User: What chemical problem does this site on a type VI secretion system-associated lipoprotein from Azospirillaceae pose for an antibody Fv?

Target: MPFATTTARRSTLHPMGRAALATMLAGAVLQLAACSHEPPPPPPVRTTVPVSINVGPDANPDTLGRPSPIVTRVYQLASKDKFTIAAPIQLIQHDTQALGTDQLGRDEFVLQPGDKKQMVLPQNDKVHYVGIVAAYRAIDQANWREVVALPDTGPVTLNVTIGANGLVVKRDTADAGTPPGAAASKRTPTK

Starting Fv: VH: QVQLVQSGAEVKKPGASVKVSCKASGYTIEVYGMNWMRQAPGQGLEWMGWIAHYWDLTTYADKFQGRVTFTLDTSISTAYMELSRLRSDDTAVYYCARGKPPLSFGLAGKWGQGTLVTVSS VL: DVVMTQSPLSLPVTLGQPASISCRSSQSVVDSYGTNELHWYLQKPGQSPQLLIYLASERDWGVPDRFSGSGSGTDFTLKISRVEAEDVGVYYCMQSLQLPATFGQGTKLEIK

In silico complex, binder last:
């Protein structure tokens, strides 16, 4: 799958009275274009990825049931394999070694119960997955890690919910079908 | 912006106790581990232990087990080290040091300025 | 306890020249995940120690790239490609795999 040779996004130029190009050939030029065929398909378009993180008011309870601050990380990944198999200690405390070259980006936040965080991941066609870690205090009993695949083309938004004992990541592609000017609001701030 | 400011120098007699404070600012103290080290005059560094409040874990080096207590008061962002039954060979500069990055233990990043504790009769 | 042995203990260096400090542990400091739990600190005169290198080879934020760490298992090296006046102080290696964590004896780097 390399599309590296197909970067034909451009509209057709009219370099030189382009009627002359069309006249290259009454029957021959258009048929000589048969050697070039129809234009190659456009390369896949990657966009930025908005990420919304919502921390519940009951997130990350301590042993007395009190909500606690939670360390949250967003990983941009080339592959999900190392992220998925890493032991909790390895990923949480030694992520650079655990992920190696799979890790293309990393954002880390200390979030409070009730916080809402908006961020935007930059366009990067090498990034195929987003990994989310929420380092719960009761890590053995929480759903502390999730990974989602990014689509090859089209917009995607990630909605992360951090609850009492687990995180959930929902991939939302509805923006691709939403008419312009609907309830669209301000851009998500980038970090 | 991250700062660890320790309490001032102390002079103690043998058999007494000392409690060194370490006030943190610029970060959320409870999501980082806190190391305690000491350095006797003209000597190298000695690890005393660490507290990971986030994980409810506290570890003391065996040499200090039974004499040292680490505590953390999240409401005032302050860590404490209390060493009891002091001896003259406890004379040292005592350091707190924040773990790096969040949730790490055993690795000391930012250090406090140190607190000289002198034990003499 | 894991004994950390540094060499040399005293290191006079001409400004602009490279320097190399060795640290050897009495037993492996590699954890079950392959991580070298070996770190390097610099204590400049009259100051608290500061972290330079963690996990054998990772530079801490703000540490100049003339500092590098290497090694694995029991044998580790800190290198300074070109020594500057601000590099004067005592360098410590530290292992954090086996409790208690332990430091080397220190290497005093001086400009000659």
């Amino acid at each position: 799958m390399p599309f590296a040779t197909t970067t034909a996004r451009r509209s057709t130029l009219h370099p030189m009275g382009r009627a002359a190009l069309a006249t290259m050939l009454a029957g021959a030029v258009l048929q000589l274009a048969a050697c070039s065929h129809e234009p190659p398909p456009p390369p896949p378009v990657r966009t930025t990825v908005p990420v919304s993180i919502n921390v519940g008011p009951d997130a990350n309870p301590d042993t007395l049931g009190r909500p606690s601050p939670i360390v949250t990380r967003v990983y941009q990944l080339a592959s999900k394999d190392k992220f998925t198999i890493a032991a909790p200690i390895q990923l949480i405390q030694h992520d650079t070694q655990a992920l190696g070259t799979d890790q293309l980006g990393r954002d880390e936040f200390v979030l409070q119960p009730g916080d809402k965080k908006q961020m935007v991941l930059p366009q990067n066609d090498k990034v195929h997955y987003v990994g989310i870690v929420a380092a719960y205090r009761a890590i053995d009993q929480a759903n502390w890690r999730e990974v989602v695949a990014l689509p090859d083309t089209g917009p995607v938004t990630l909605n992360v919910t951090i609850g009492a004992n687990g995180l959930v990541v929902k991939r939302d592609t509805a923006d691709a079908g939403t008419p312009p000017g609907a309830a669209a609001s301000k851009r998500t701030p980038t970090k | 912006q991250v700062q660890l400011v320790q309490s001032g120098a102390e002079v103690k007699k043998p058999g007494a106790s000392v409690k060194v404070s370490c006030k943190a600012s610029g970060y959320t103290i409870e999501v980082y581990g806190m190391n305690w080290m000491r350095q006797a005059p003209g000597q190298g560094l000695e690890w005393m232990g660490w507290i990971a409040h986030y994980w409810d874990l506290t570890t003391y080096a065996d040499k200090f087990q039974g004499r040292v207590t680490f505590t953390l008061d999240t409401s005032i962002s302050t860590a404490y080290m209390e060493l009891s039954r002091l001896r003259s060979d406890d004379t040292a500069v005592y350091y707190c040091a924040r773990g790096k990055p969040p949730l790490s233990f055993g690795l000391a990043g930012k250090w406090g300025q140190g607190t000289l504790v002198t034990v003499s009769s | 306890d894991v004994v950390m042995t540094q060499s040399p203990l005293s290191l006079p260096v001409t400004l602009g020249q490279p320097a190399s400090i060795s640290c050897r542990s009495s037993q492996s400091v590699v954890d079950s995940y392959g991580t070298n739990e070996l770190h390097w600190y610099l204590q400049k005169p009259g100051q608290s120690p500061q972290l330079l290198i963690y996990l054998a080879s990772e530079r801490d934020w703000g540490v100049p790239d003339r500092f590098s760490g290497s090694g694995s298992g029991t044998d580790f090296t800190l290198k300074i490609s070109r020594v500057e006046a601000e590099d004067v102080g005592v360098y410590y290696c530290m292992q954090s795999l086996q409790l208690p964590a332990t430091f080397g004896q220190g290497t005093k780097l001086e400009i000659k």

Advisor: The binder must cover a hydrophobic patch while satisfying the polar groups around it. All structures and binding outcomes here are predictions, with no measurements behind them. Binder residues carry H: for heavy or L: for light, target residues have no prefix, and numbering is sequential along each chain.

In CDR-H1, H:Thr28, H:Glu30 and H:Val31 together cover Pro69, Val71 and Val110. In CDR-H2, H:Tyr54 hydrogen-bonds to Asn60 and the Ala135 backbone and joins H:Trp55 against Arg137, which forms a salt bridge with H:Asp56. CDR-H3 sets H:Pro102 against Glu108 and H:Leu103 against Val71 and Ile92, while L:Tyr33 and L:Thr35 reach the helical Gln90 and Gln97.

User: What does the first step, H:p.Trp55Met/H:p.Asp56Thr/L:p.Asp31Asn, do?

Advisor: Predicted affinity falls sharply. Arg137 loses both an aromatic neighbor and its charge partner, while L:Asp31 only grazes His94 to begin with. Poorer support for the arginine is a plausible cause, but the variant cannot be placed reliably. The starting design remains the current lead.

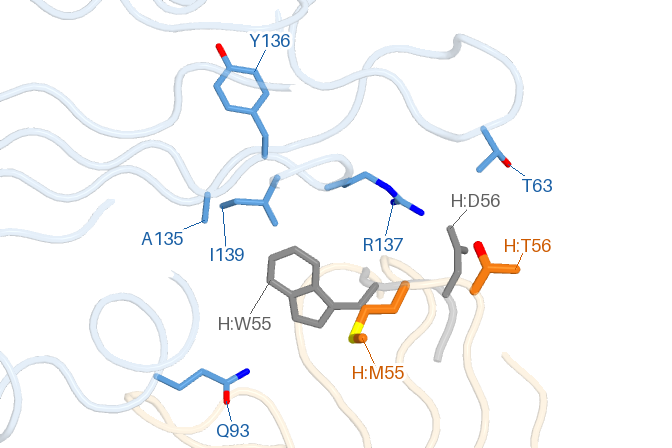
H:p.Trp55Met/H:p.Asp56Thr is overlaid on the earlier pose near Arg137, with old side chains gray, new ones orange and target residues blue. Throughout, dashed lines are the polar contacts of just the one model drawn; the text goes by what most predictions agree on, which may be fewer bonds.

User: And H:p.Tyr54Trp/L:p.Gly34Ser/L:p.Glu58Asp?

Advisor: This is predicted to bind much more weakly, with no dependable pose. L:Gly34 only brushes Gln97 and L:Glu58 has no stable contact, so suspicion falls on H:Tyr54. A bulkier indole without a hydroxyl may not reproduce its hydrogen bonding.

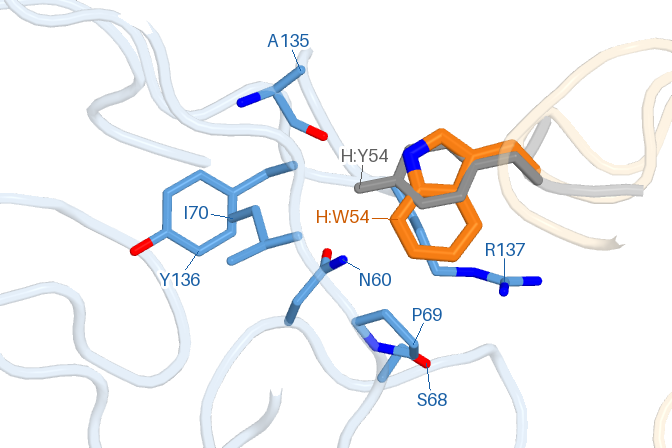
H:p.Tyr54Trp is overlaid on the earlier pose beside Asn60, Ala135 and Arg137.

User: How about H:p.Val31Leu/H:p.Phe105Leu?

Advisor: The pair is expected to hurt badly. H:Val31 rests on the strand residues Val71 and Val110, where a longer leucine might crowd the fit, and H:Phe105 just skims Gln93. Without a trustworthy pose, neither mutation can be singled out.

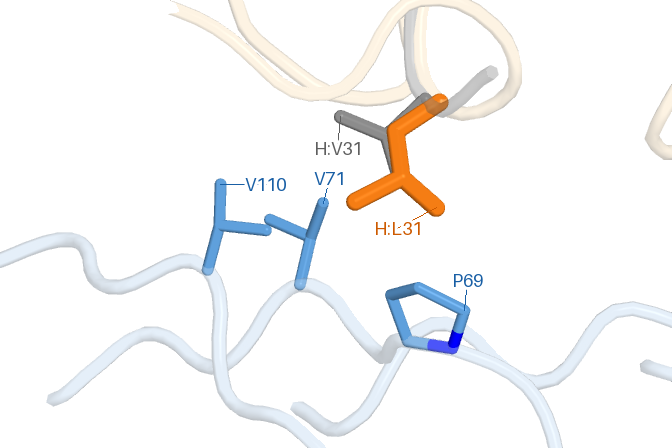
H:p.Val31Leu is placed on the earlier pose by Pro69, Val71 and Val110.

User: What comes of H:p.His53Glu/H:p.Tyr54Lys?

Advisor: It is computed to be strongly unfavorable. H:His53 makes only glancing contact with Arg137, whereas H:Tyr54 lies against it. Lysine removes that ring and could bring like charges together, although the new arrangement is unresolved.

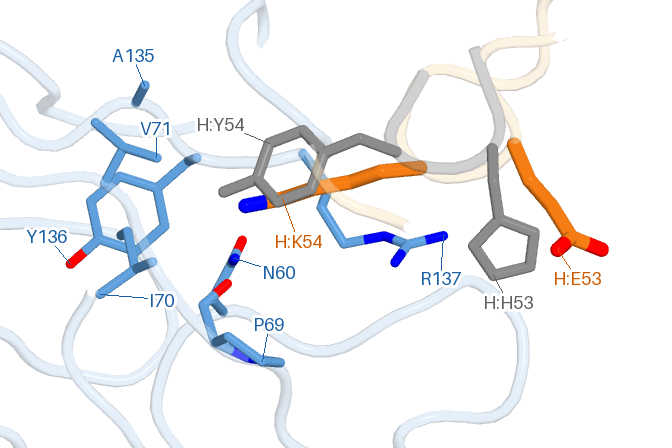
H:p.His53Glu/H:p.Tyr54Lys is superimposed on the earlier pose near Asn60, Ala135 and Arg137.

User: And H:p.Thr28Ile/L:p.Asn36Thr/L:p.Leu55Tyr?

Advisor: Predicted affinity is about the same, so the current lead stays. H:Ile28 keeps threonine's contacts with Pro69 and Val110 and adds Gln112, while neither light-chain position engages the target before or after. Elsewhere, the salt bridge from H:Asp56 to Arg137 disappears, so a gain and a loss may cancel.

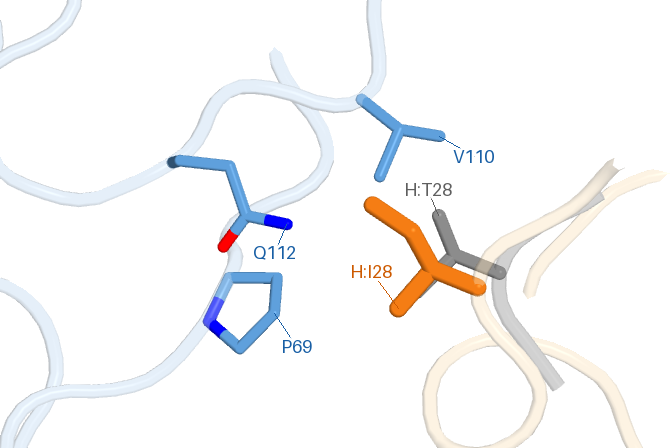
H:p.Thr28Ile is shown with Pro69, Val110 and Gln112.

User: What about H:p.Tyr54Phe/H:p.Pro102Ala/L:p.Asp31Thr?

Advisor: Predicted affinity falls steeply, and no reliable pose emerges. Phenylalanine keeps the ring of H:Tyr54 but lacks its hydrogen-bonding hydroxyl. That loss may matter, but the step also replaces the rigid proline against Glu108 and the aspartate near His94.

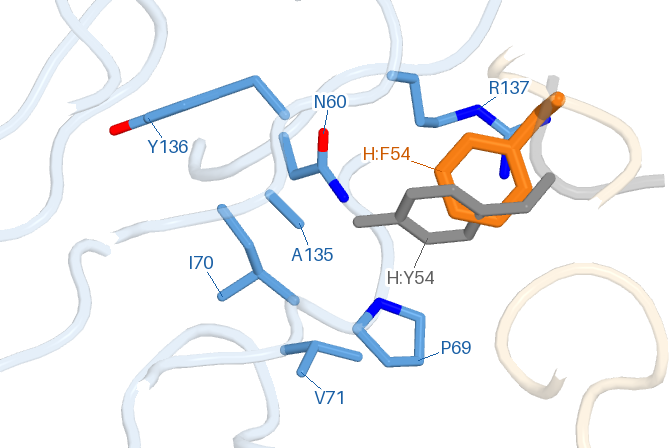
H:p.Tyr54Phe appears among Asn60, Ala135 and Arg137.

User: How does H:p.Glu30Asp/H:p.Phe105Ile/L:p.Asn36Phe fare?

Advisor: It is predicted to bind far more weakly. Shortening H:Glu30 could reduce its packing with Pro69, and isoleucine removes the ring near Gln93. L:Asn36 has no lasting target contact, so added bulk there might disturb the binder itself. These are guesses, since the variant's placement is uncertain.

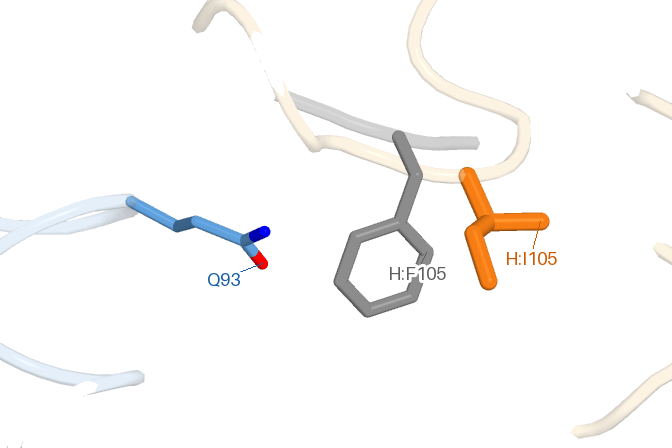
H:p.Phe105Ile is laid over the earlier pose next to Gln93.

User: And H:p.His53Tyr/H:p.Phe105Tyr?

Advisor: This is predicted to bind more tightly and becomes the current lead. H:Tyr53 grazes Arg137, as histidine does, and also Arg66, while H:Tyr105 keeps only a light touch on Gln93. Such faint contacts hardly explain the gain. The pose shifts, so the pair may act by reseating the binder.

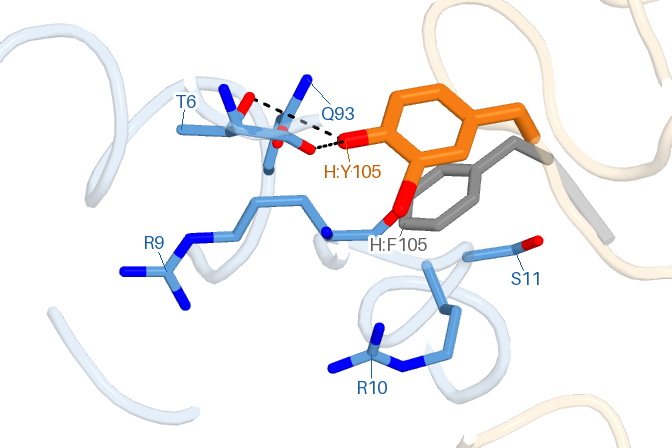
H:p.Phe105Tyr is shown near Gln93, Arg9 and Arg10, with the old binder laid onto the new pose.

User: On that background, what does H:p.Tyr54Trp/L:p.Tyr33Thr/L:p.Leu55Trp do?

Advisor: It is expected to hurt severely and yields no credible pose. In the current lead, L:Tyr33 only skims Gln90 and Gln97, and L:Leu55 has no stable partner. Disruption of the H:Tyr54 network with Asn60, Ala135 and Arg137 again seems the likeliest cause.

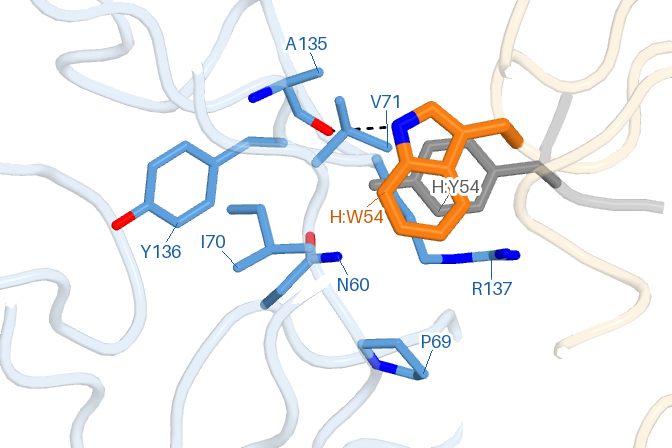
H:p.Tyr54Trp is drawn with Asn60, Ala135 and Arg137.

User: What about H:p.Thr28Ile/H:p.Pro101Gly/H:p.Leu107Ile?

Advisor: Predicted affinity rises greatly, and all three mutations join the current lead. H:Ile28 again adds Gln112 to Pro69 and Val110, whose nonpolar side chains suit isoleucine. Neither CDR-H3 position holds the target before or after, but the pose shifts and H:Pro102 gains Val110.

Glycine may free the loop to settle the neighboring proline there. Because H:Ile28 also appears in a neutral step, it cannot simply take the credit.

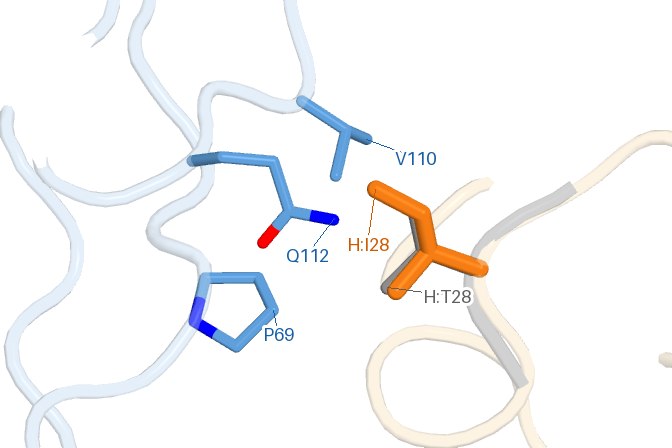
H:p.Thr28Ile appears beside Pro69, Val110 and Gln112.

User: Next, H:p.Trp55Val/H:p.Leu103Phe/H:p.Ile107Gln?

Advisor: This is computed to be unfavorable. H:Phe103 extends beyond Val71 to Ile92, Gln93 and Ala135, but H:Val55 gives up tryptophan's packing with Ile92 and Arg137, and H:Gln107 stays unengaged. H:Tyr54 trades its Asn60 bond and Arg137 packing for contacts with Val71, while H:Val31 moves from Val71 to Pro69. The new packing apparently cannot offset the disturbance around CDR-H2.

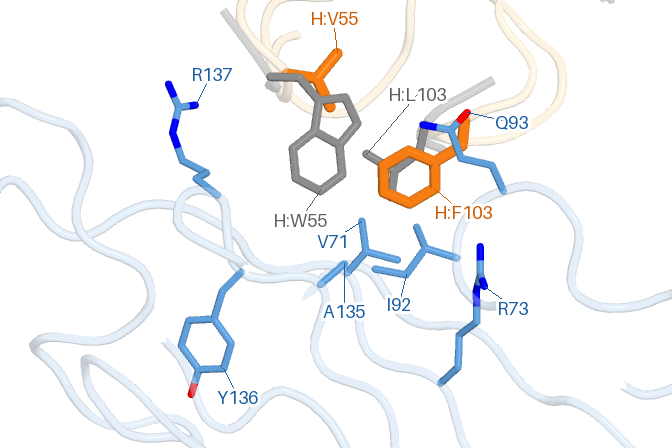
H:p.Trp55Val/H:p.Leu103Phe is shown among Val71, Ile92, Gln93, Ala135 and Arg137.

User: And H:p.Tyr54Trp/H:p.Gly106Glu?

Advisor: Predicted affinity falls a long way. H:Trp54 lies against Pro69, Ile70 and Arg137 and still bonds to the Ala135 backbone, but lacks the current lead's hydrogen bonds to Asn60 and Arg137. H:Glu106 brushes His94, where glycine has no steady contact.

As the pose shifts, H:Ile28 loses Gln112, H:Val31 loses Val71 and L:Tyr33 loses His94. This suggests that extra aromatic surface is a poor substitute for tyrosine's polar fit.

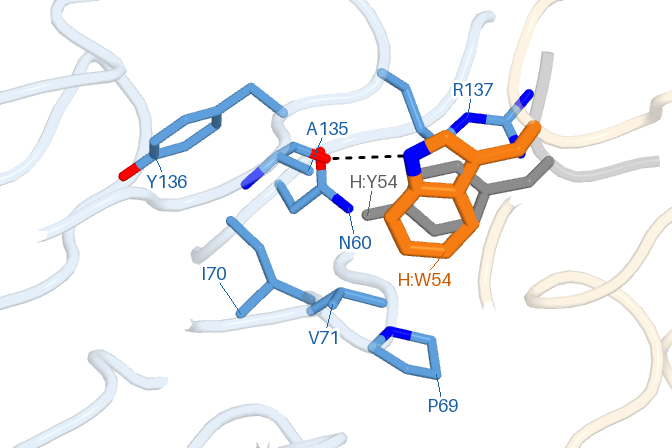
H:p.Tyr54Trp is seen with Asn60, Pro69, Ile70, Ala135 and Arg137.

User: What happens with H:p.Glu30Ile/H:p.Trp55Met?

Advisor: The variant is predicted to bind much more weakly. H:Ile30 keeps the Pro69 contact, but H:Met55 loses Ile92 and scarcely reaches Arg137, probably because it lacks the indole's broad face. In the shifted pose, H:Val31 leaves Val71, H:Pro102 leaves Val110 and L:Tyr33 swaps His94 for Ala87. H:Asp56 regains its Arg137 salt bridge and H:Leu103 regains Ile92, without rescuing the design.

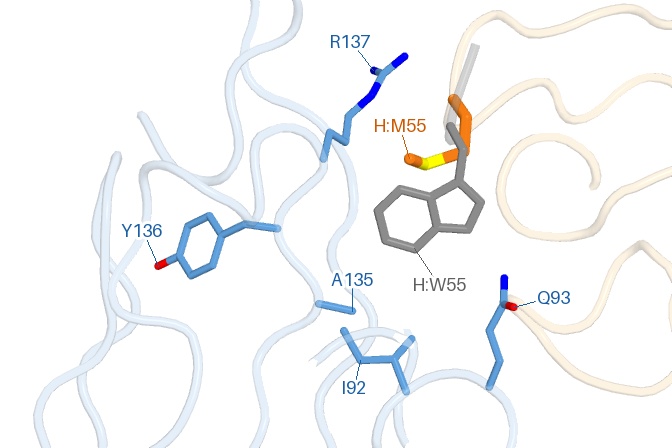
H:p.Trp55Met is drawn near Ile92 and Arg137.

User: How about L:p.Leu55Lys/L:p.Ser96Asp?

Advisor: Predicted affinity is essentially unchanged, and the current lead stands. Neither original residue holds the target, nor does L:Lys55. L:Asp96 forms a salt bridge with Arg10, and H:Trp55 picks up Phe3 as the pose moves. These contacts near the target's N-terminus may repay little more than the cost of shedding water.

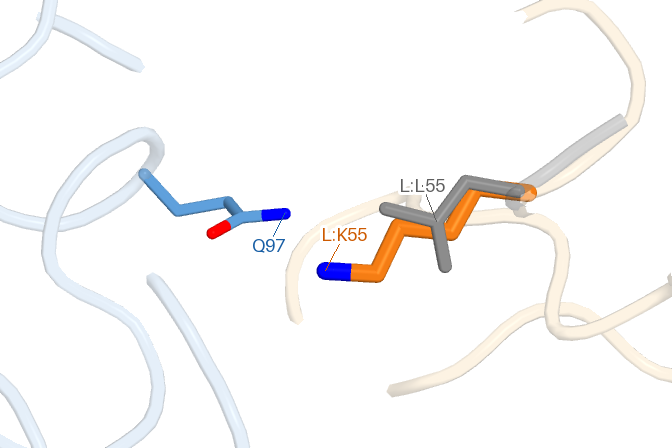
L:p.Leu55Lys is shown with Gln97, the old binder superimposed on the new pose.

User: And H:p.Ile28Asp/H:p.Tyr54Met/H:p.Tyr105Phe?

Advisor: This is computed to be highly unfavorable, with no well-defined pose. Aspartate puts a charge where isoleucine covers Pro69 and Val110, methionine removes the ring and hydroxyl facing Asn60, Ala135 and Arg137, and phenylalanine undoes the retained mutation near Gln93. Any of these could contribute.

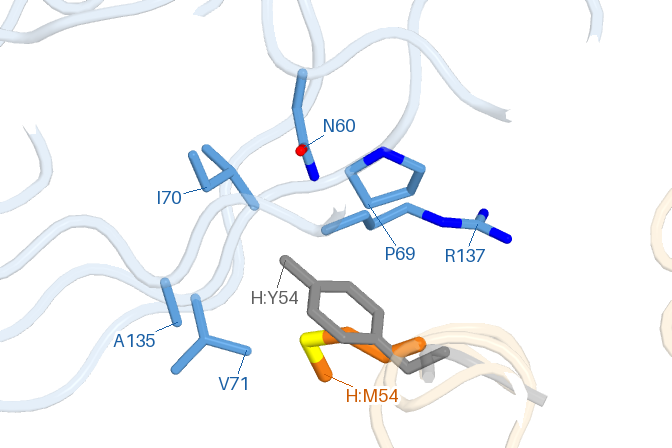
H:p.Tyr54Met is overlaid on the earlier pose among Asn60, Ala135 and Arg137.

User: What does H:p.Glu30Tyr/H:p.Trp55Leu/H:p.Leu103Val do?

Advisor: It is expected to hurt greatly. Tyrosine adds bulk by Pro69, while smaller side chains replace the tryptophan on Ile92 and Arg137 and the leucine on Val71. Lost packing is a reasonable inference, though the pose is too uncertain to confirm it.

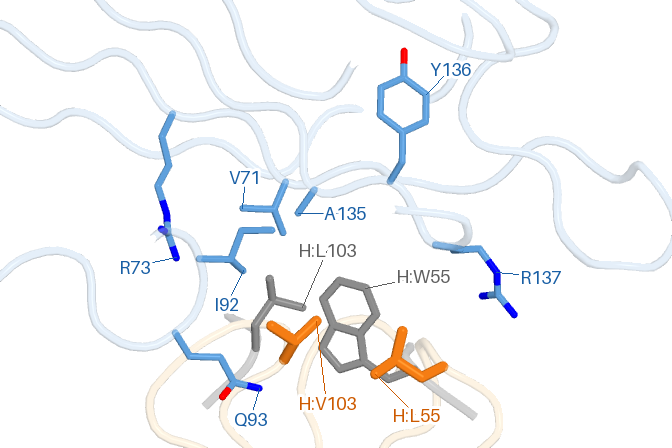
H:p.Trp55Leu/H:p.Leu103Val appears with Val71, Ile92 and Arg137.

User: Which design comes out best overall?

Advisor: The one carrying H:p.Thr28Ile/H:p.His53Tyr/H:p.Pro101Gly/H:p.Phe105Tyr/H:p.Leu107Ile. It is predicted to bind far more tightly than the start, with moderate confidence in its modelled interface.

Final Fv: VH: QVQLVQSGAEVKKPGASVKVSCKASGYIIEVYGMNWMRQAPGQGLEWMGWIAYYWDLTTYADKFQGRVTFTLDTSISTAYMELSRLRSDDTAVYYCARGKGPLSYGIAGKWGQGTLVTVSS VL: DVVMTQSPLSLPVTLGQPASISCRSSQSVVDSYGTNELHWYLQKPGQSPQLLIYLASERDWGVPDRFSGSGSGTDFTLKISRVEAEDVGVYYCMQSLQLPATFGQGTKLEIK

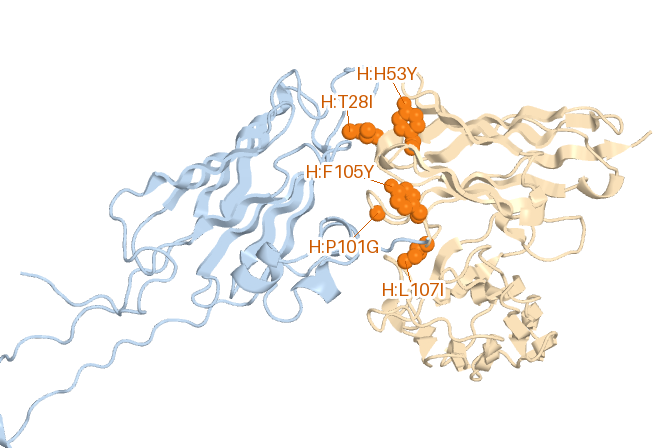
The final complex shows the target in pale blue, the binder in pale orange and side chains that differ from the start as orange spheres.

User: So what does this target want from a binder?

Advisor: The predictions favor an interface carried mainly by the heavy chain. H:Tyr54 offers a ring against Arg137 and hydrogen bonds to Asn60, Ala135 and Arg137, while the broad H:Trp55 spans Ile92 and Arg137. Every step replacing either lowers predicted affinity, though always alongside other mutations.

Over Pro69, Val71 and Val110, they favor the nonpolar H:Ile28, H:Val31, H:Pro102 and H:Leu103, with H:Glu30 also resting on Pro69. The aromatic L:Tyr33 covers His94 and Gln97. H:Tyr53, H:Tyr105, H:Gly101 and H:Ile107 are supported only in their combinations, and may help by positioning the loops.

They argue against shrinking H:Trp55, exchanging H:Tyr54 even for another aromatic, or counting on an added salt bridge to make up for lost packing.